The site to be bound mixes charged side chains with greasy patches along a largely helical surface. A binder has to cover the nonpolar parts without burying polar groups that then lack a partner. The target is an LpdD-like chaperone-like domain-containing protein from Clostridium, and the binder is a nanobody, numbered sequentially along its chain. Every structure and binding effect described here comes from prediction, not from laboratory measurement.

Target sequence: MIQINRKLNRIEIQLVAFDMGKDICIILTGGEAHLGSVTIGIQDYSPETFPIGTHKEYVITEMLGEILKKRYSGNFAICCGIHLDNITKEEISDITSLSCQMVEEMCLQLKMKE

Starting nanobody, the first running best: QVQLVESGGGSVQPGESLRLSCQASGRDFTIIKMAWYRQAPGKQRELVARIFGGSIISYGDSAWGRFTISRDNTRNTVYLQMTSLNVEDTAVYYCNGFIVDEDSGDFGDDYWGRGTQVTVSS

Folding the sequences together gives this model.
């Protein structure tokens, strides 16, 4: 199990990754946790994203799915739910950047375990 | 409100190239993702290419190896360079952006352009 935490002002995001053999399940949460989007990567296919209701985290899971497609050879699932009351444009940009950094760090930790 | 305007469509012969442009305009917005989709008559709209930020890029199956997406942040413009065009590339090409503006109360929203026609025929 890999666990990565990032804090920037009131933004607190946690990434938890569970190995499933050669595959991986990733949970990205922040603020009032929920399930806003799932992106699934299957070897030899483009990742598919499933937004939940009207939640907009699909932009995050889509982006992270493209990173993982290039960096990880196994199948993956990325679940994301991040909610901050009165979220600002700047905070959305920060969350996007932090999420990328956290997935990159996760990939580095996976590579070092090999 | 943010508007997306495509340009650069037209008619070409097989093997030729085209460059599509899409410019985002509006007041005080941030672009999270830009993308090109296309829709041929009688077919479903499909992803051609997308770019998150300046560097995270993916291509749809039909575009891989022939098309290149790029972004000019100073002009809020995304480009699609299409090479080795064939008849199957004939479609309306739509610009899409996931954009945060002053009126966004959440993570932002998807915006769509009106599309530009690309026709490849001999």
């Amino acid at each position: 199990m890999i666990q990565i935490n990032r804090k920037l002002n009131r933004i607190e995001i946690q990434l938890v990754a569970f190995d499933m053999g050669k595959d991986i399940c990733i949970i990205l949460t922040g603020g009032e946790a929920h399930l806003g989007s799932v992106t699934i990567g299957i070897q030899d296919y483009s990742p598919e994203t499933f937004p939940i209701g009207t939640h907009k985290e699909y932009v995050i899971t889509e982006m992270l799915g493209e990173i993982l497609k290039k960096r990880y050879s196994g199948n993956f699932a990325i679940c994301c739910g991040i909610h901050l009351d009165n979220i600002t444009k700047e905070e959305i940009s920060d969350i996007t950047s932090l999420s990328c950094q956290m997935v990159e760090e996760m990939c580095l930790q996976l590579k070092m375990k090999e | 409100q943010v508007q997306l305007v495509e340009s650069g469509g037209g008619s070409v012969q097989p093997g030729e190239s085209l460059r599509l442009s899409c410019q985002a305009s509006g007041r005080d917005f941030t672009i999270i993702k830009m993308a090109w989709y296309r829709q041929a008559p009688g077919k479903q709209r499909e992803l051609v290419a997308r770019i998150f930020g300046g560097s995270i890029i993916s291509y749809g199956d039909s575009a891989w190896g022939r098309f290149t997406i790029s972004r000019d942040n100073t002009r809020n413009t995304v480009y699609l360079q299409m090479t080795s065009l064939n008849v199957e590339d004939t479609a309306v090409y739509y610009c899409n952006g996931f954009i945060v503006d002053e009126d966004s109360g959440d993570f932002g929203d998807d915006y769509w352009g009106r599309g530009t026609q690309v026709t490849v025929s001999s």

## Threonine 30 in CDR1

Problem: Does the binder replacement T30->I weaken binding?

Solution: No, it is predicted to strengthen it, and this mutant becomes the running best. Both side chains rest against target K89. Isoleucine, being wholly nonpolar, probably suits the hydrocarbon stem of that lysine better.

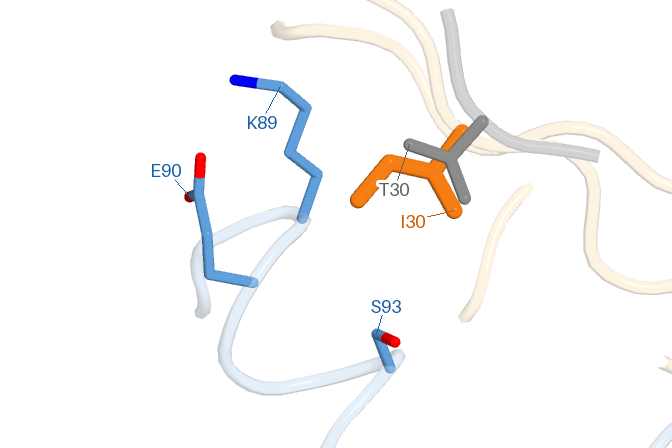
T30->I near target K89, E90 and S93, with the old side chain gray, the new one orange and target residues blue. Each close-up shows one of several predicted models, with close polar atoms joined by dashes; the text goes by what most predictions agree on, which may be fewer bonds.

## Isoleucine 56 in CDR2

Problem: Does I56->T cost us anything?

Solution: Yes, predicted binding falls, so isoleucine stays. It lies against target M63 and I67, whereas threonine keeps only I67. A hydroxyl is probably a poor match for this greasy patch.

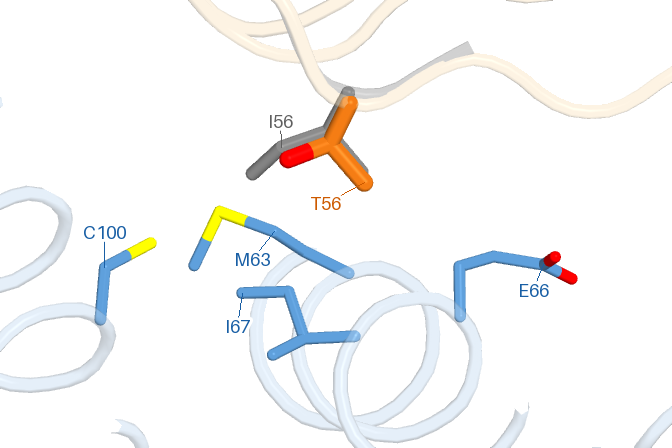
I56->T beside target M63, E66, I67 and C100.

## Aspartate 110 in CDR3

Problem: Which way does binding move with D110->P?

Solution: Downward, in the model, and the mutant is dropped. Aspartate hydrogen-bonds to target Y58, which proline's side chain cannot do. A new backbone hydrogen bond from binder G108 to target K56 does not appear to compensate.

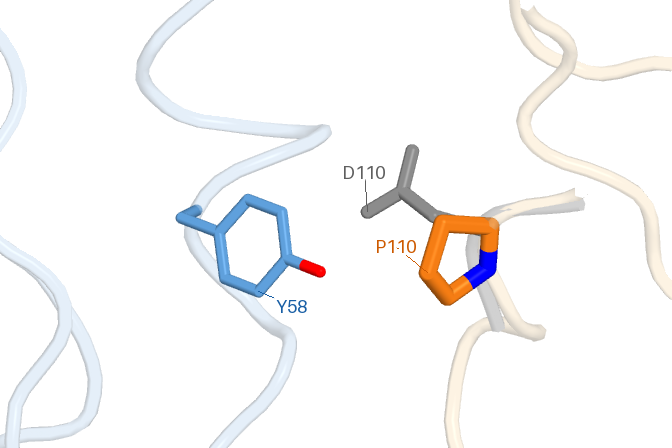
D110->P beside target Y58.

## Phenylalanine 107 in CDR3

Problem: Is F107->W bad news for binding?

Solution: No, predicted binding rises, and the mutant becomes the running best. Tryptophan keeps phenylalanine's contacts with target K56, I82, I92 and I95, and also reaches E57 and I60. It likely fills this mostly hydrophobic pocket better, while its ring NH adds a hydrogen bond to the target's I82 backbone.

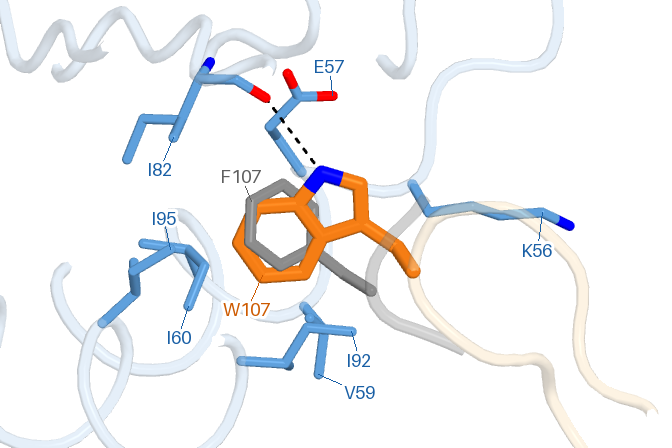
F107->W among target K56, E57, V59, I60, I82, I92 and I95.

## Serine 58 in CDR2

Problem: Is the S58->F mutant a stronger or weaker binder than the running best?

Solution: A much weaker one by prediction, so serine stays. Both residues touch target E66. Binder R50 gains packing on target E62, but W107 loses its hydrogen bond and its contact with target E57, suggesting that the bulky ring shifts the whole binder.

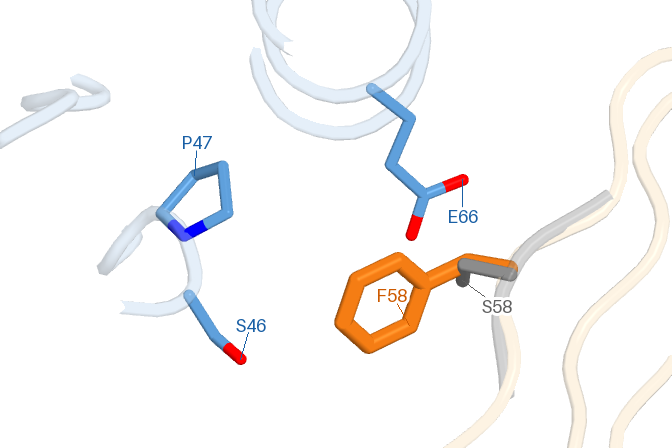
S58->F near target S46, P47 and E66.

## Aspartate 106 in CDR3

Problem: Does D106->F leave binding unchanged?

Solution: No, computed binding goes down, and the replacement is rejected. Aspartate only grazes target H83, I87 and I92. Phenylalanine settles against I87, but neighboring binder W107 loses its hydrogen bond, which may outweigh the added packing.

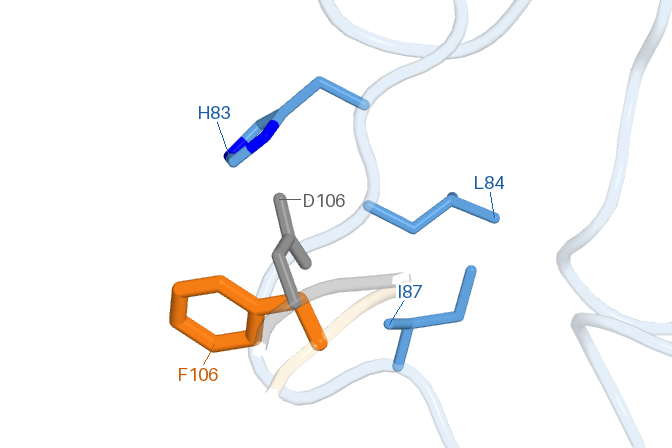
D106->F near target H83, L84 and I87.

## Tyrosine at position 58

Problem: Might S58->Y make this a weaker binder?

Solution: Yes, far weaker in the prediction, so serine stays. Tyrosine keeps contact with target E66 and hydrogen-bonds to target S46, while binder F52 gains target V59. However, binder R50 loses its salt bridge to target E62, and W107 is disturbed as with phenylalanine here. Ring bulk seems the shared trouble.

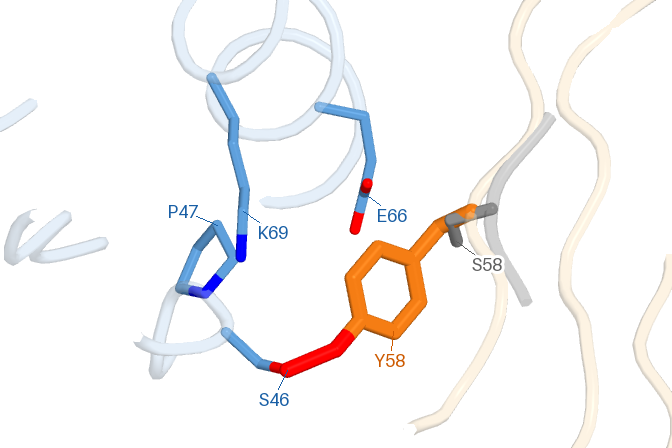
S58->Y near target S46, P47, E66 and K69.

## Aspartate 109 in CDR3

Problem: Is there a price for D109->L?

Solution: Yes, a large predicted loss, and aspartate is kept. It forms a salt bridge with target K56, which uncharged leucine hardly contacts. Binder W107 also loses its hydrogen bond, so the charge pair may help hold the loop in place.

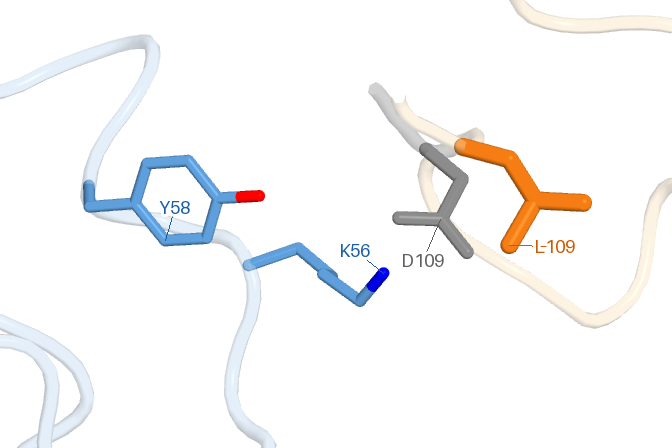
D109->L beside target K56 and Y58.

## Phenylalanine 52 in CDR2

Problem: In which direction does F52->R take binding?

Solution: Steeply downward, by prediction, and the mutant is discarded. Phenylalanine lies against target E62 and M63. The model cannot place the arginine mutant reliably, so there are no new contacts to explain the loss.

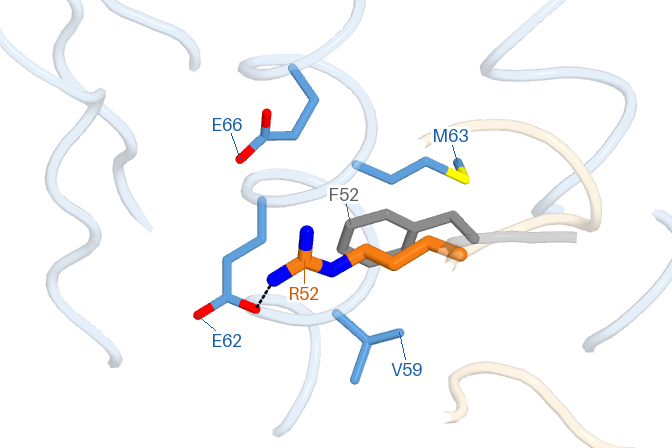
F52->R near target V59, E62, M63 and E66.

## Arginine at position 110

Problem: Honestly, does D110->R hurt?

Solution: Yes, predicted binding suffers badly, so aspartate stays. The hydrogen bond to target Y58 disappears. Binder G108 gains its backbone bond to target K56, but W107 loses its hydrogen bond and its contact with target E57. Reversing the charge may add to the damage.

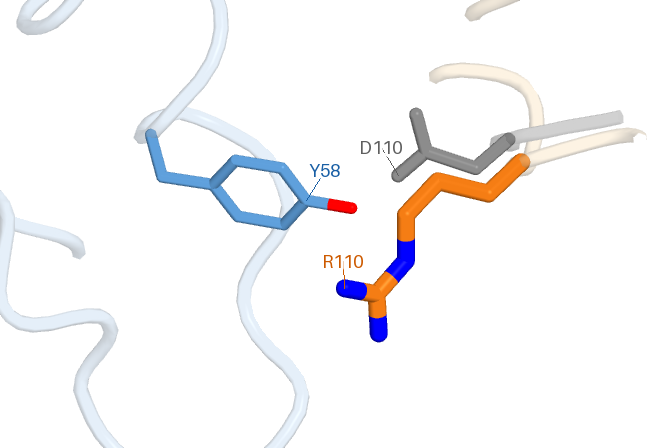
D110->R beside target Y58.

## Phenylalanine 98 in CDR3

Problem: Does F98->M bind more strongly or more weakly than the running best?

Solution: Much more weakly in the model, and it is dropped. Phenylalanine spans target K56, Y58 and V59, while methionine misses K56. Binder G108 bonds to that lysine, but W107's hydrogen bond goes. A broad, rigid ring probably supports this surface better than a flexible chain.

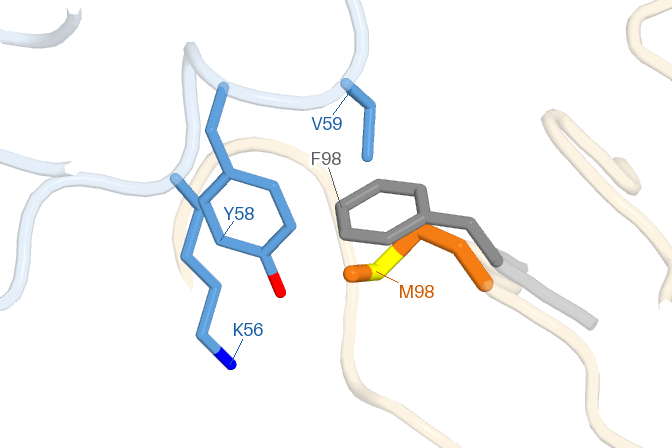
F98->M against target K56, Y58 and V59.

## Threonine at position 110

Problem: Does binding stay the same with D110->T?

Solution: No, it is predicted to fall, so aspartate stays. Despite its hydroxyl, threonine fails to keep the hydrogen bond to target Y58, perhaps because it is too short. Again binder G108 gains its bond to target K56 as W107 loses its own hydrogen bond.

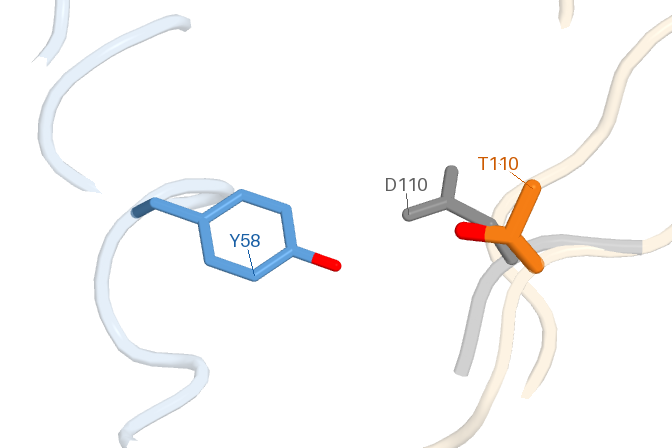
D110->T beside target Y58.

## Phenylalanine 29 in CDR1

Problem: Could F29->Y weaken the binder?

Solution: Predicted binding is about equivalent, and the running best is unchanged. Either ring only brushes target K89, so the extra hydroxyl apparently has little to act on.

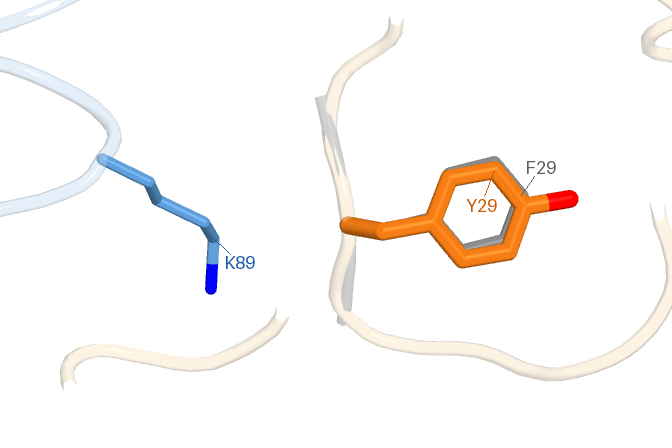
F29->Y near target K89.

## Isoleucine 57 in CDR2

Problem: Do we give up any binding with I57->D?

Solution: Yes, the model predicts a loss, and isoleucine stays. Aspartate keeps the backbone hydrogen bond to target K70 and even adds a salt bridge to it. The contacts therefore do not explain the decline.

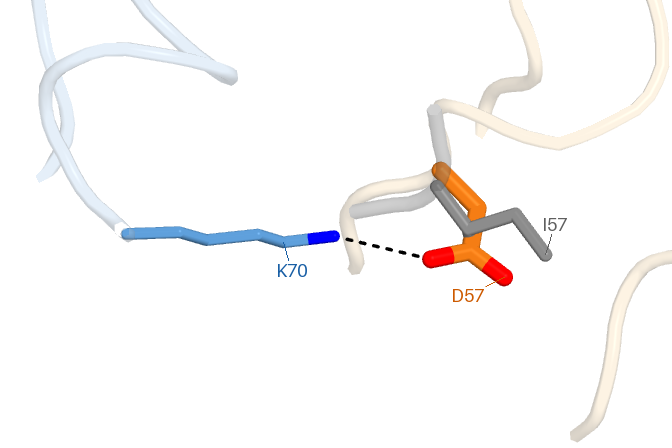
I57->D beside target K70.

## Glycine 53 in CDR2

Problem: Where does binding go with G53->Q?

Solution: Upward, by prediction, making this mutant the running best. Glycine has no lasting target contact. Glutamine hydrogen-bonds to target S97 and to both the side chain and backbone of S93, and nestles against S93 and T96. Its amide, both donor and acceptor, seems well matched to this hydroxyl-rich patch. Binder I32 also gains contact with target I92, and binder D106 with target I87.

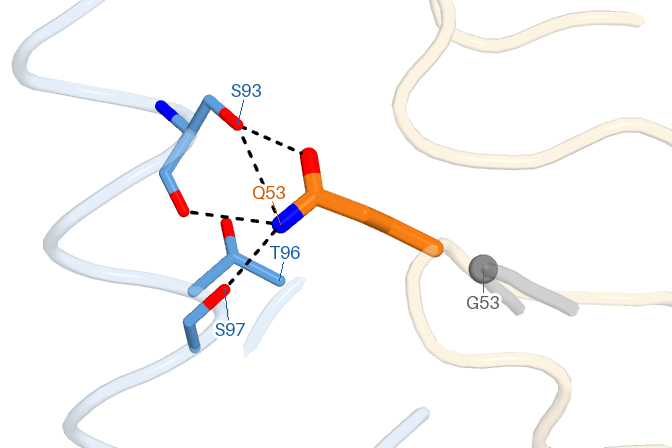
G53->Q beside target S93, T96 and S97.

## Threonine at position 106

Problem: Is D106->T bad news?

Solution: The predicted news is roughly neutral, so aspartate stays. Threonine loosens the contact with target I87, while binder I32 picks up target S93. This position seems to need no charge, and to tolerate a small residue better than a ring.

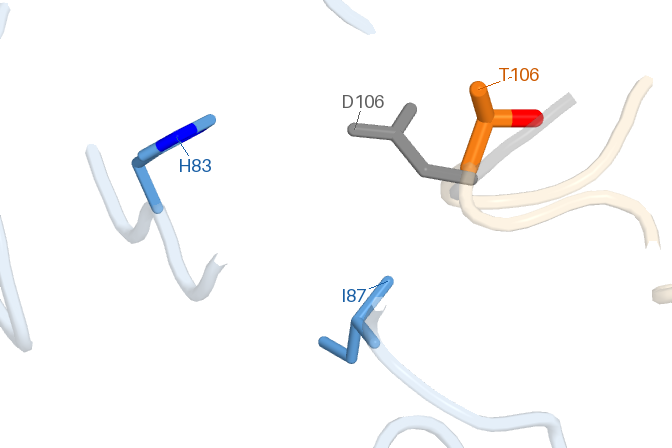
D106->T near target H83 and I87.

## Glutamate at position 110

Problem: Is D110->E stronger or weaker than the running best?

Solution: Neither: predicted binding is about equal, and aspartate is retained. Glutamate keeps the hydrogen bond to target Y58 and adds packing there, though binder D106 slips from target I87. Only the acidic residues tried here make that bond, which points to the carboxylate as what matters.

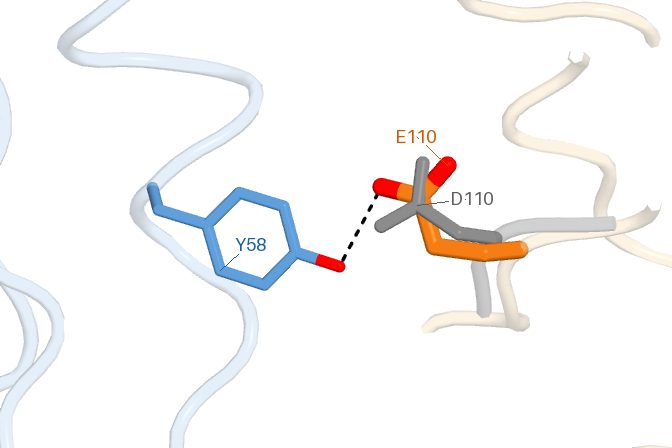
D110->E beside target Y58.

## Valine at position 56

Problem: Does I56->V leave binding where it is?

Solution: Yes, more or less, in the model, and the running best stands. Valine preserves contact with target M63 and I67, although binder D106 leaves target I87. Since similarly sized threonine fares worse, nonpolar character probably matters more than length.

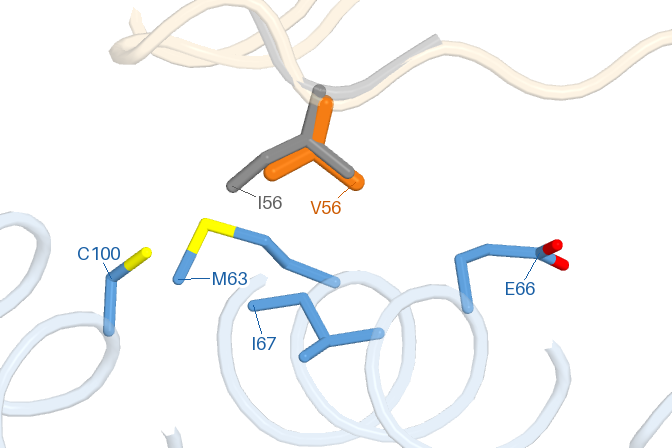
I56->V beside target M63, E66, I67 and C100.

## Glutamine 53 in CDR2

Problem: Would Q53->R make a weaker binder?

Solution: Yes, weaker as predicted, so glutamine stays. Arginine still hydrogen-bonds to target S93 but gives up glutamine's other bonds and packing. Binder I30 also loses target S93, and binder D106 loses target I87. The longer, donor-only side chain apparently cannot reproduce the amide's fit.

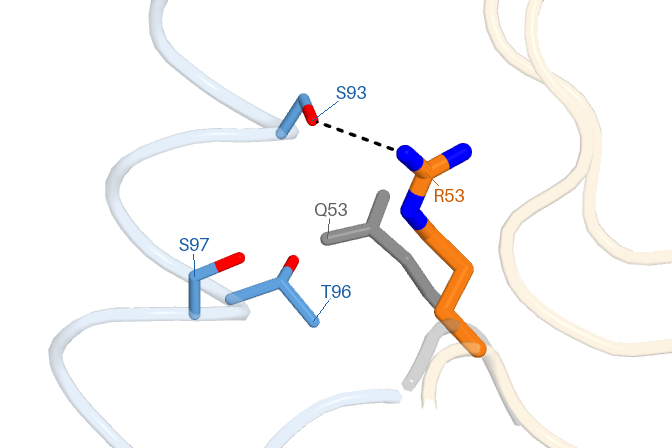
Q53->R beside target S93, T96 and S97.

## What the target asks of a binder

The overall best carries T30->I, F107->W and G53->Q. It is predicted to bind far better than the starting nanobody, with a confidently modelled interface.

Final sequence: QVQLVESGGGSVQPGESLRLSCQASGRDFIIIKMAWYRQAPGKQRELVARIFQGSIISYGDSAWGRFTISRDNTRNTVYLQMTSLNVEDTAVYYCNGFIVDEDSGDWGDDYWGRGTQVTVSS

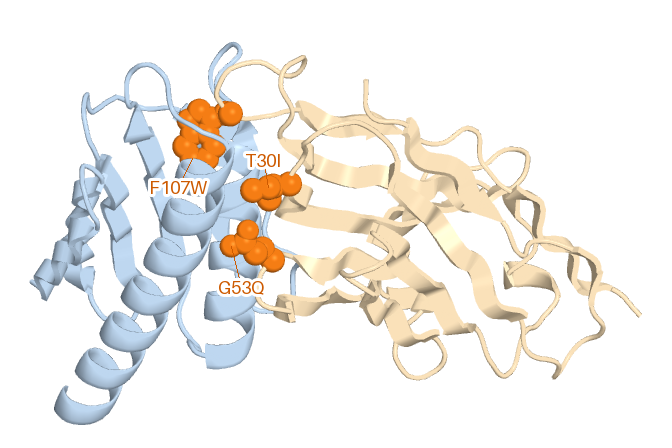
The final complex, with the target pale blue, the binder pale orange and side chains that differ from the start as orange spheres.

The predictions favor tryptophan at binder position 107, filling the pocket around target I60, I82, I92 and I95 and bonding to the I82 backbone. They favor phenylalanine at binder 98, against target K56, Y58 and V59, and at 52, against target E62 and M63. Branched nonpolar residues suit binder 30, by target K89, and 56, by target M63 and I67.

Among polar contacts, they favor glutamine at binder 53 for target S93 and S97, aspartate at 109 for target K56, and either acid at 110 for target Y58. Binder D28 pairs with target K89, K33 with target E62, and R50 with target E62 and E66, though none of these binder residues is tested by replacement.

The predictions argue against bulky rings at binder 58 and 106, arginine at 52, 53 and 110, threonine at 56, aspartate at 57, methionine at 98, and removing the acid at 109 or 110. Above all, they favor keeping the existing fit intact: several mutants gain a local contact yet fare worse, often while losing the hydrogen bond of binder W107.